# Redesigning a minibinder for a glycine cleavage system repressor

The binder covers a surface formed by several strands, a helix and nearby loops on the glycine cleavage system transcriptional repressor from Gallaecimonas. The target shown may be one domain of that protein.

Target sequence: MSQFLVVTAVGEDRPGIVNELVKLASACHCNIVDSRMAILGNEFTLIMLISGDWNAVARLESQMPMLARDHNLLTMMKRTGHHEAANYAHRLELQAVTPDRPGVISQVTQFLAERQVNISALSASTEDDQLHLAIRINLPDGTDLGEFETALAPLCNAAALDVKLSHLTPLTEIRHKE

Starting binder, 64 residues: MSRELTIEEVKALIQREWERAVEKYGDDAEALVEFFWSRVIPVLAYYIDTGGKVRLVVSSSSFR

Folding the sequences together gives this model.
Amino acid sequence: MSQFLVVTAVGEDRPGIVNELVKLASACHCNIVDSRMAILGNEFTLIMLISGDWNAVARLESQMPMLARDHNLLTMMKRTGHHEAANYAHRLELQAVTPDRPGVISQVTQFLAERQVNISALSASTEDDQLHLAIRINLPDGTDLGEFETALAPLCNAAALDVKLSHLTPLTEIRHKE
Amino acid sequence: MSRELTIEEVKALIQREWERAVEKYGDDAEALVEFFWSRVIPVLAYYIDTGGKVRLVVSSSSFR
């Protein structure tokens, strides 16, 4: 019978730290069901949804504090239940390039939060004084894509964002691995 | 300078959002993850935007 654990980790980003967290889960015979990560400057935030049998999850729960201490990480864990994943109307990737200015990322993430849009991945980097932003988003069930795009346009104009939206493969069209 | 969140302040905000998420959705793993993550992203984005510096964000391709 599968047990579920949600683990978060916050700390300084250094080579291999996320891999060590993933390796610990694997060594405990846990499966990583979902993960979300943002690396902003010298810091990272990672959240993992983990499943395994009772002993596997218990082992991970017991070993995480030592790993956290060894790497000066803030970790938080909750043993929890599982429900079916939410249905999303659209899975998109938002890509934007803009002059690197204070508040641009916050404006985008605030816009998404106000519309209950789930962010599954975020990458932001600066090259030649341009911010390159890539955000994977899940639009809530019932969201009309045309209405979302229309609502997004004022933000893009005000922030001088050159935004491209692209669709990710719909789950209902995913074929068997060949 | 006086406007910037310290890393300790960022961590405290993240802990607060975790506590809220557990309180609201602690019995539903996927709801907990979605709620918590949706609250954390704005905090991190604000931290970078108000710090005036954008540091290299390691892409998933360098993850191991």

All structures and outcomes here are computer predictions, not measurements of binding.

Each round makes several substitutions in the parent, the best design so far, so no single substitution can take the credit or blame. Substituted residues are the binder's, and the residues they contact are the target's.

## Round 1: I7Y/D28H/V33I/A45F

What do these larger side chains do? I7 touches E43, D28 hydrogen-bonds to T80 and H83, V33 meets V6, R36 and I47, and A45 rests on I105.

Predicted affinity is essentially unchanged, and the parent stays. The pose shifts: F45 adds L40, T109 and L122, and I33 keeps its partners, but Y7 loses E43 and H28 loses H83. Gains and losses may cancel.

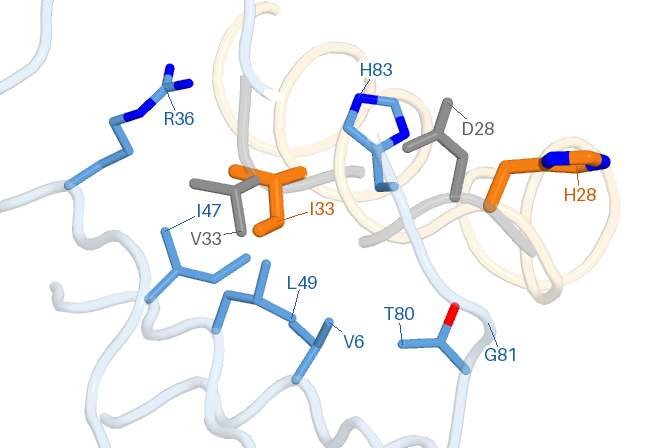
V33I and D28H near target V6, I47, T80 and H83, with old side chains gray, new ones orange and target residues blue. In every panel, a dashed line is a polar contact in that particular model; the description keeps to bonds found in a majority of the models.

## Round 2: V22I/A45E/F63Y

How does a charge fare beside I105, the partner of A45? V22 lies against K78, and F63 against target V18 and V22.

The variant ranks worse and is dropped. The model cannot place it reliably, so its contacts are unknown, though a carboxylate beside nonpolar I105 is a plausible cost.

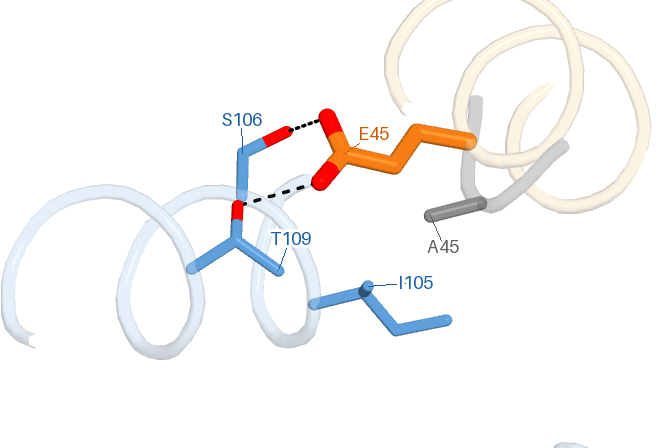
A45E with target I105, S106 and T109.

## Round 3: I14V/P42R/L44F/F63L

What follows from replacing a helical proline and three hydrophobic residues? I14 contacts V10, P42 grazes T109, L44 meets L40, and F63 touches target V18 and V22.

This design is expected to be a stronger binder and becomes the parent. V14 adds T45, R42 reaches A113, F44 adds A38, and L63 moves to S35. Removing proline may steady the second helix, while the larger side chains cover more surface.

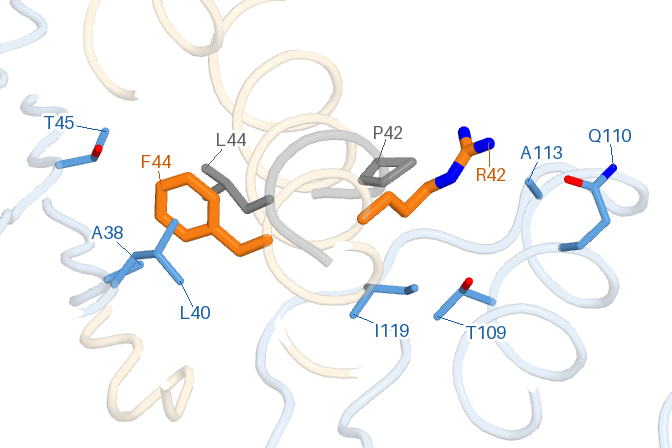
L44F and P42R with target A38, L40, T109 and A113.

## Round 4: Q15S/E30K/R55K

Does reversing the charge at position 30 matter? E30 lies against H83 and A85, Q15 touches M76, and R55 skims I39 and A124.

The calculation shows no real preference, so the parent remains. K30 keeps A85, while S15 and K55 make only light contact. A negative charge at position 30 seems dispensable.

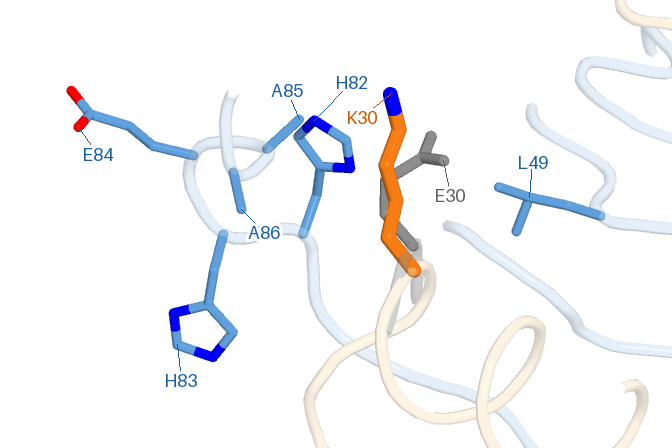
E30K with target H83, E84 and A85.

## Round 5: L5I/A29R/A45G

What happens when one alanine grows and another shrinks? A29 sits against L49 and T80. L5 brushes L40 and E43, and A45 is in light contact with I105, T109 and L122.

Predicted affinity decreases sharply, and the set is discarded. No dependable binding mode emerges. Arginine may crowd position 29, and glycine may loosen the helix.

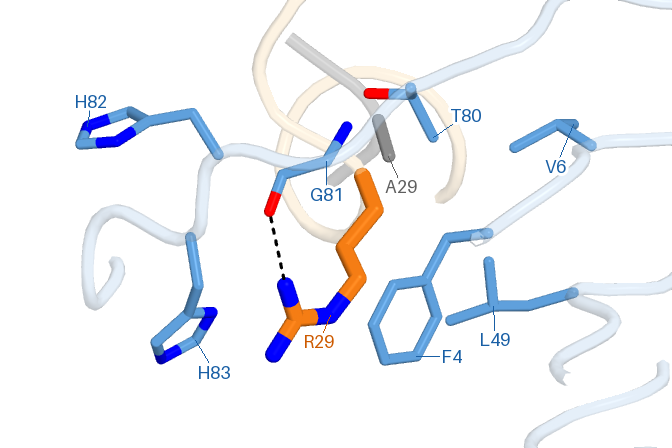
A29R with target L49, T80 and H83.

## Round 6: A29S/Y46R/L56I

How does serine fare where A29 meets L49 and T80? Y46 only grazes S106, and L56 contacts A38 and L122.

The calculation favors this variant, making it the new parent. S29 keeps both partners and hydrogen-bonds to H83 and the H82 backbone, while binder D27 pairs with the G81 backbone. R46 remains peripheral and I56 loses steady contact. A closer polar fit to the target loop is a likely explanation.

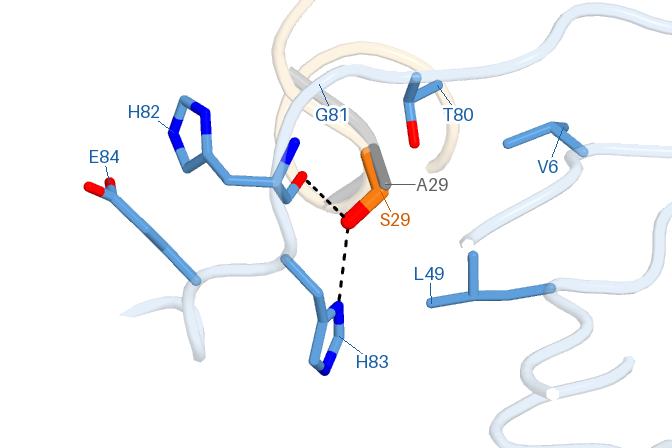
A29S with target L49, T80, H82 and H83.

## Round 7: F36E/I41Y/I56L

What do polar groups do at two nonpolar positions? F36 lies on T8 and I47, I41 spans I119 through L122, and I56 has no lasting partner.

The design ranks much worse and is set aside. E36 loses T8 and Y41 loses S120, although L56 regains L122. Trading an aromatic ring for a charge against I47 is probably costly, and tyrosine may be too bulky.

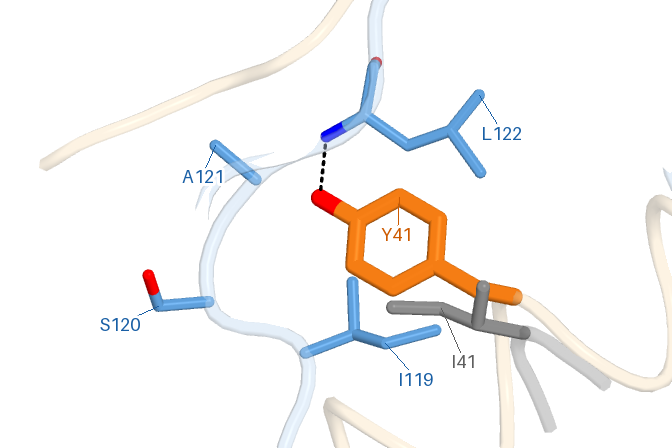
I41Y with target I119, S120, A121 and L122.

## Round 8: Q15Y/F36A/S38I/S60E

What comes of reshaping both helices and the strand? Q15 touches M76, F36 covers T8 and I47, S38 meets N118 and bonds to the I119 backbone, and S60 skims D34 and S35.

A much weaker binder is expected, and the parent stays. Its placement is uncertain. Alanine could leave a cavity, isoleucine lacks serine's hydroxyl, and target D34 could repel glutamate.

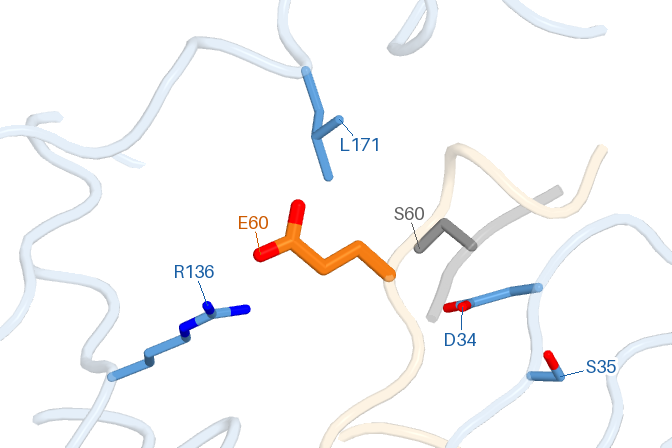
S60E near target D34 and S35, with the variant laid onto the parent's pose.

## Round 9: W18Y/I41F/D49N/R55W

Can related side chains stand in at well-connected positions, alongside a tryptophan replacing R55, which brushes I39? W18 covers V6, T8 and M76 through K78. I41 spans I119 through L122, and D49 hydrogen-bonds to I105 and S106.

The calculation strongly disfavors the set, which is dropped without yielding a trustworthy complex. Tyrosine may underfill the tryptophan site, and neutral asparagine may hold the backbone amides less well.

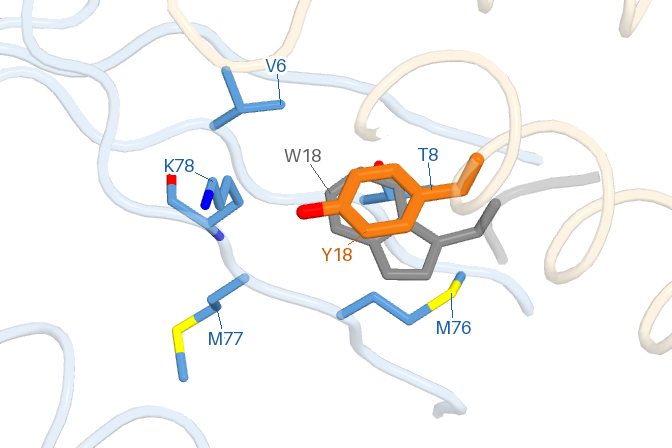
W18Y with target V6, T8, M76 and K78.

## Round 10: V14I/E30N/L63F

What do two reversions and an asparagine bring? V14 contacts V10 and T45, E30 lies along H83 through A85, and L63 grazes N31 and I32.

Predicted affinity increases, and the parent takes on all three. N30 hydrogen-bonds to the H83 backbone, F63 settles against I32 and S35, and binder S29 pairs with the G81 backbone. I14 makes only light contact, so the improvement may come from the loop and tail.

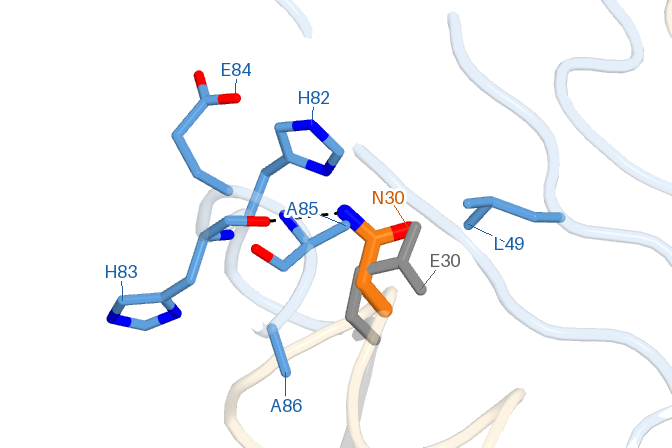
E30N with target H83, E84 and A85.

## Round 11: E34M/F36A/A45G/D49H

How does the second helix respond to losing two acids and some bulk? E34 hydrogen-bonds to Y88 and N118, F36 covers T8 and I47, A45 meets I105 and T109, and D49 bonds to I105 and S106.

This variant ranks far worse and is not kept. The model finds no convincing arrangement, perhaps because polar anchors and nonpolar packing go together.

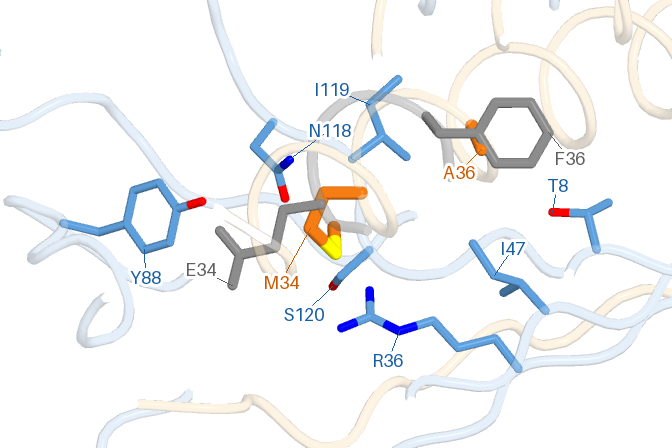
E34M and F36A near target T8, I47, Y88 and N118, with the variant laid onto the parent's pose.

## Round 12: F36W/F44K/S59A

What happens when both helical phenylalanines change? F36 touches T8 and I47, F44 lies on A38, L40 and T45, and S59 skims S35 and R36.

Predicted affinity falls steeply, leaving the parent in place. Yet W36 adds T45, and K44 forms a salt bridge with E43 and a hydrogen bond to T45. A59 loses contact. The new bonds may not repay partly burying a charge, or tryptophan may strain the fit.

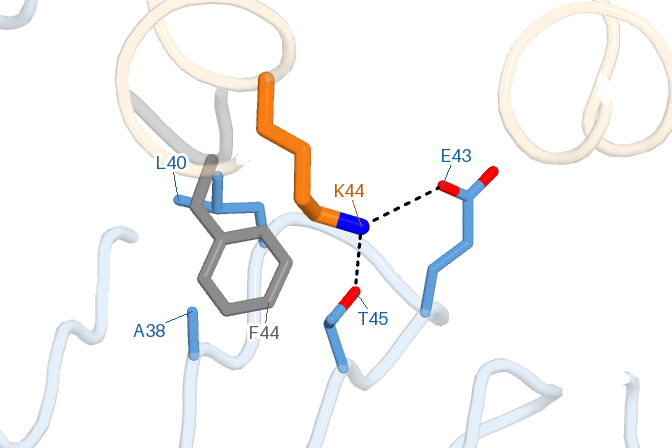
F44K with target A38, L40, E43 and T45.

## Round 13: D28G/R42E/I48V/S60A

What does a charge reversal do alongside three smaller residues? R42 bonds to Q110 and touches A113, D28 meets H83, I48 meets I105, and S60 brushes D34 and S35.

The set is heavily disfavored by the calculation and discarded. E42 loses the Q110 bond and G28 loses H83, while V48 and A60 change little. Glutamate may lack the reach, and glycine may unsettle the binder's loop.

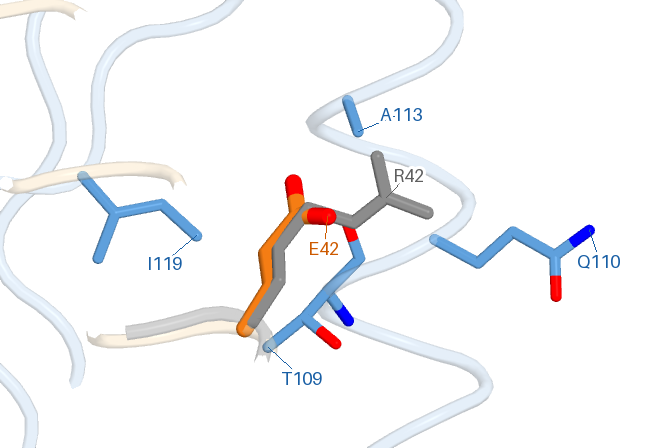
R42E with target T109, Q110 and A113.

## Round 14: S29P/N30E/R42M/D49V

How does the binder fare with four hydrogen-bonding residues replaced? S29 bonds to G81 and H82, N30 to H83, R42 to Q110, and D49 to I105 and S106.

It is expected to be a far weaker binder, so the parent remains. E30 gains loop hydrogen bonds and a salt bridge with R175. However, P29 and M42 make no hydrogen bonds, and V49 loses steady contact altogether. These losses probably outweigh the gains.

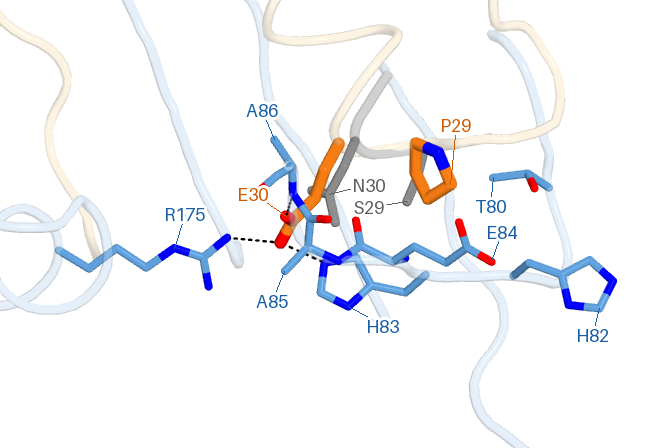
S29P and N30E with target H82, H83, A85 and R175.

## Round 15: N30T/E34D/S38A

What do smaller side chains do here? N30 bonds to the H83 backbone, E34 to Y88 and N118, and S38 to the I119 backbone.

The variant ranks worse and is dropped. T30 bonds to H83 and E84, and D34 trades its previous bonds for a salt bridge with R36. A38 loses I119, so the missing hydroxyl is one possible cause.

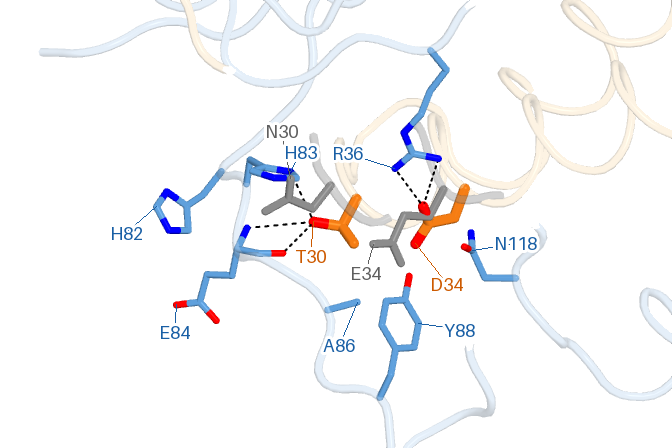
E34D and N30T with target R36, H83, E84 and Y88.

## Round 16: S2I/Y47M/I48V/V54F

Does rearranging the nonpolar residues near L40 matter? Y47 and V54 both touch it, I48 contacts I105, and S2 has no regular partner.

Predicted affinity decreases, and the parent stays. M47, V48 and F54 all meet L40, while I2 remains free. Binder positions 45 and 48 both lose I105, suggesting a poorer fit against the target helix.

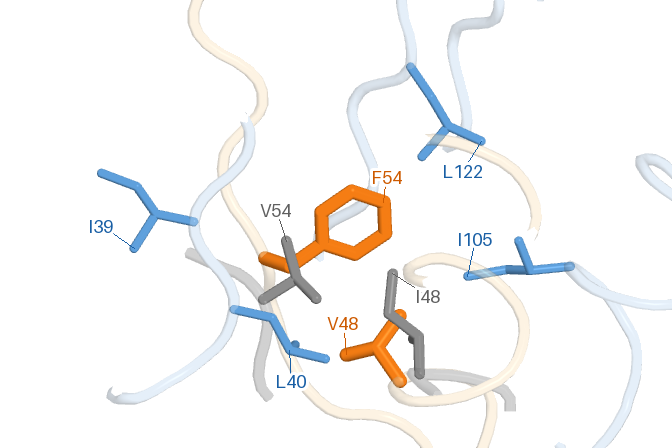
V54F and I48V with target L40 and I105.

## Round 17: K11Y/D49Q/S61M

Can neutral residues take over from two charged ones? K11 touches V10 and forms a salt bridge with E43, D49 bonds to I105 and S106, and S61 grazes D34 and S35.

The calculation disfavors this set, and it is not kept. Y11 hydrogen-bonds to E43 and M61 bonds to S35 through its backbone, but Q49 merely touches S106. Aspartate's length and charge probably suit the exposed amides at the start of the target helix.

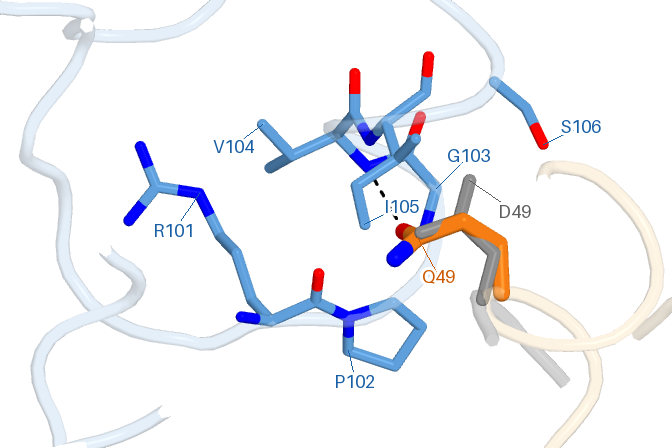
D49Q with target G103, I105 and S106.

## Round 18: E34D/F44V/R55K/V58G

What results from trimming four side chains? E34 bonds to Y88 and N118, F44 covers A38, L40 and T45, and the backbones of R55 and V58 pair with I39 and M37.

The design ranks better and replaces the parent. D34 keeps both bonds and adds a salt bridge with R36, V44 meets L40 and L122, and K55 and G58 preserve the strand pairing. The salt bridge may help, but it also appears in round 15, so the accompanying substitutions seem to matter.

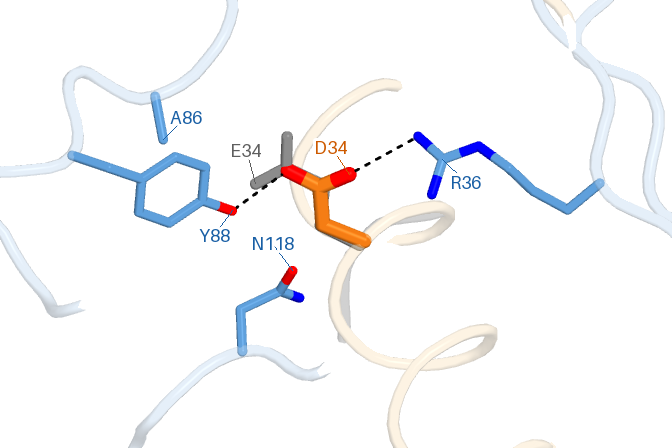
E34D with target R36, Y88 and N118.

## The resulting design

The round 18 design is the best overall. It ranks far better than the start, with a confidently predicted interface, and carries A29S/E30N/E34D/P42R/L44V/Y46R/R55K/L56I/V58G.

Final sequence: MSRELTIEEVKALIQREWERAVEKYGDDSNALVDFFWSRVIRVVARYIDTGGKVKIVGSSSSFR

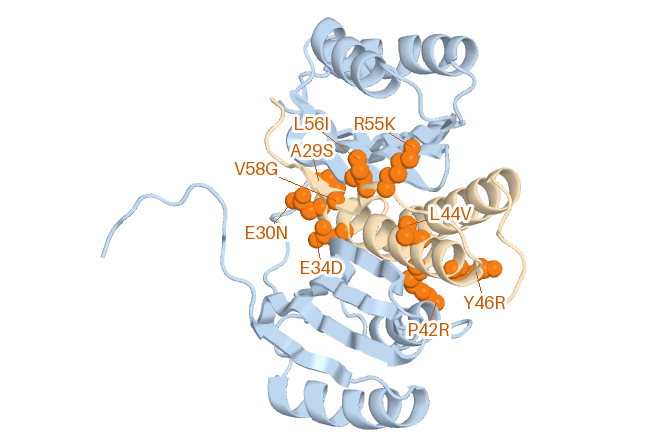
The final complex, with the target pale blue, the binder pale orange and side chains that differ from the start as orange spheres.

## What this target wants from a binder

The predictions favor a nonpolar core. Binder W18, L32, V33, F36 and W37 cover the target sheet around V6, T8 and I47, and binder I41 lies along target I119 through L122. Binder position 44 suits a hydrophobic residue against target L40, while A45 and I48 meet target I105.

Around this core, the favored designs use precise polar contacts. Binder S29 and N30 hold the target's G81 to H83 loop, D34 engages target R36 and Y88, S38 bonds to target I119, and R42 reaches target Q110. Binder D49 caps the target helix at I105 and S106, and every variant replacing it ranks worse. Binder positions 55, 58 and 60 pair with a target strand through their backbones.

Although no substitution is tested alone, the predictions argue against charges at binder positions 36, 44 and 45, aromatic rings at 41, arginine or proline at 29, glycine at 45, and giving up F36 or D49. Extra salt bridges do not appear to make up for losing these core contacts and anchors.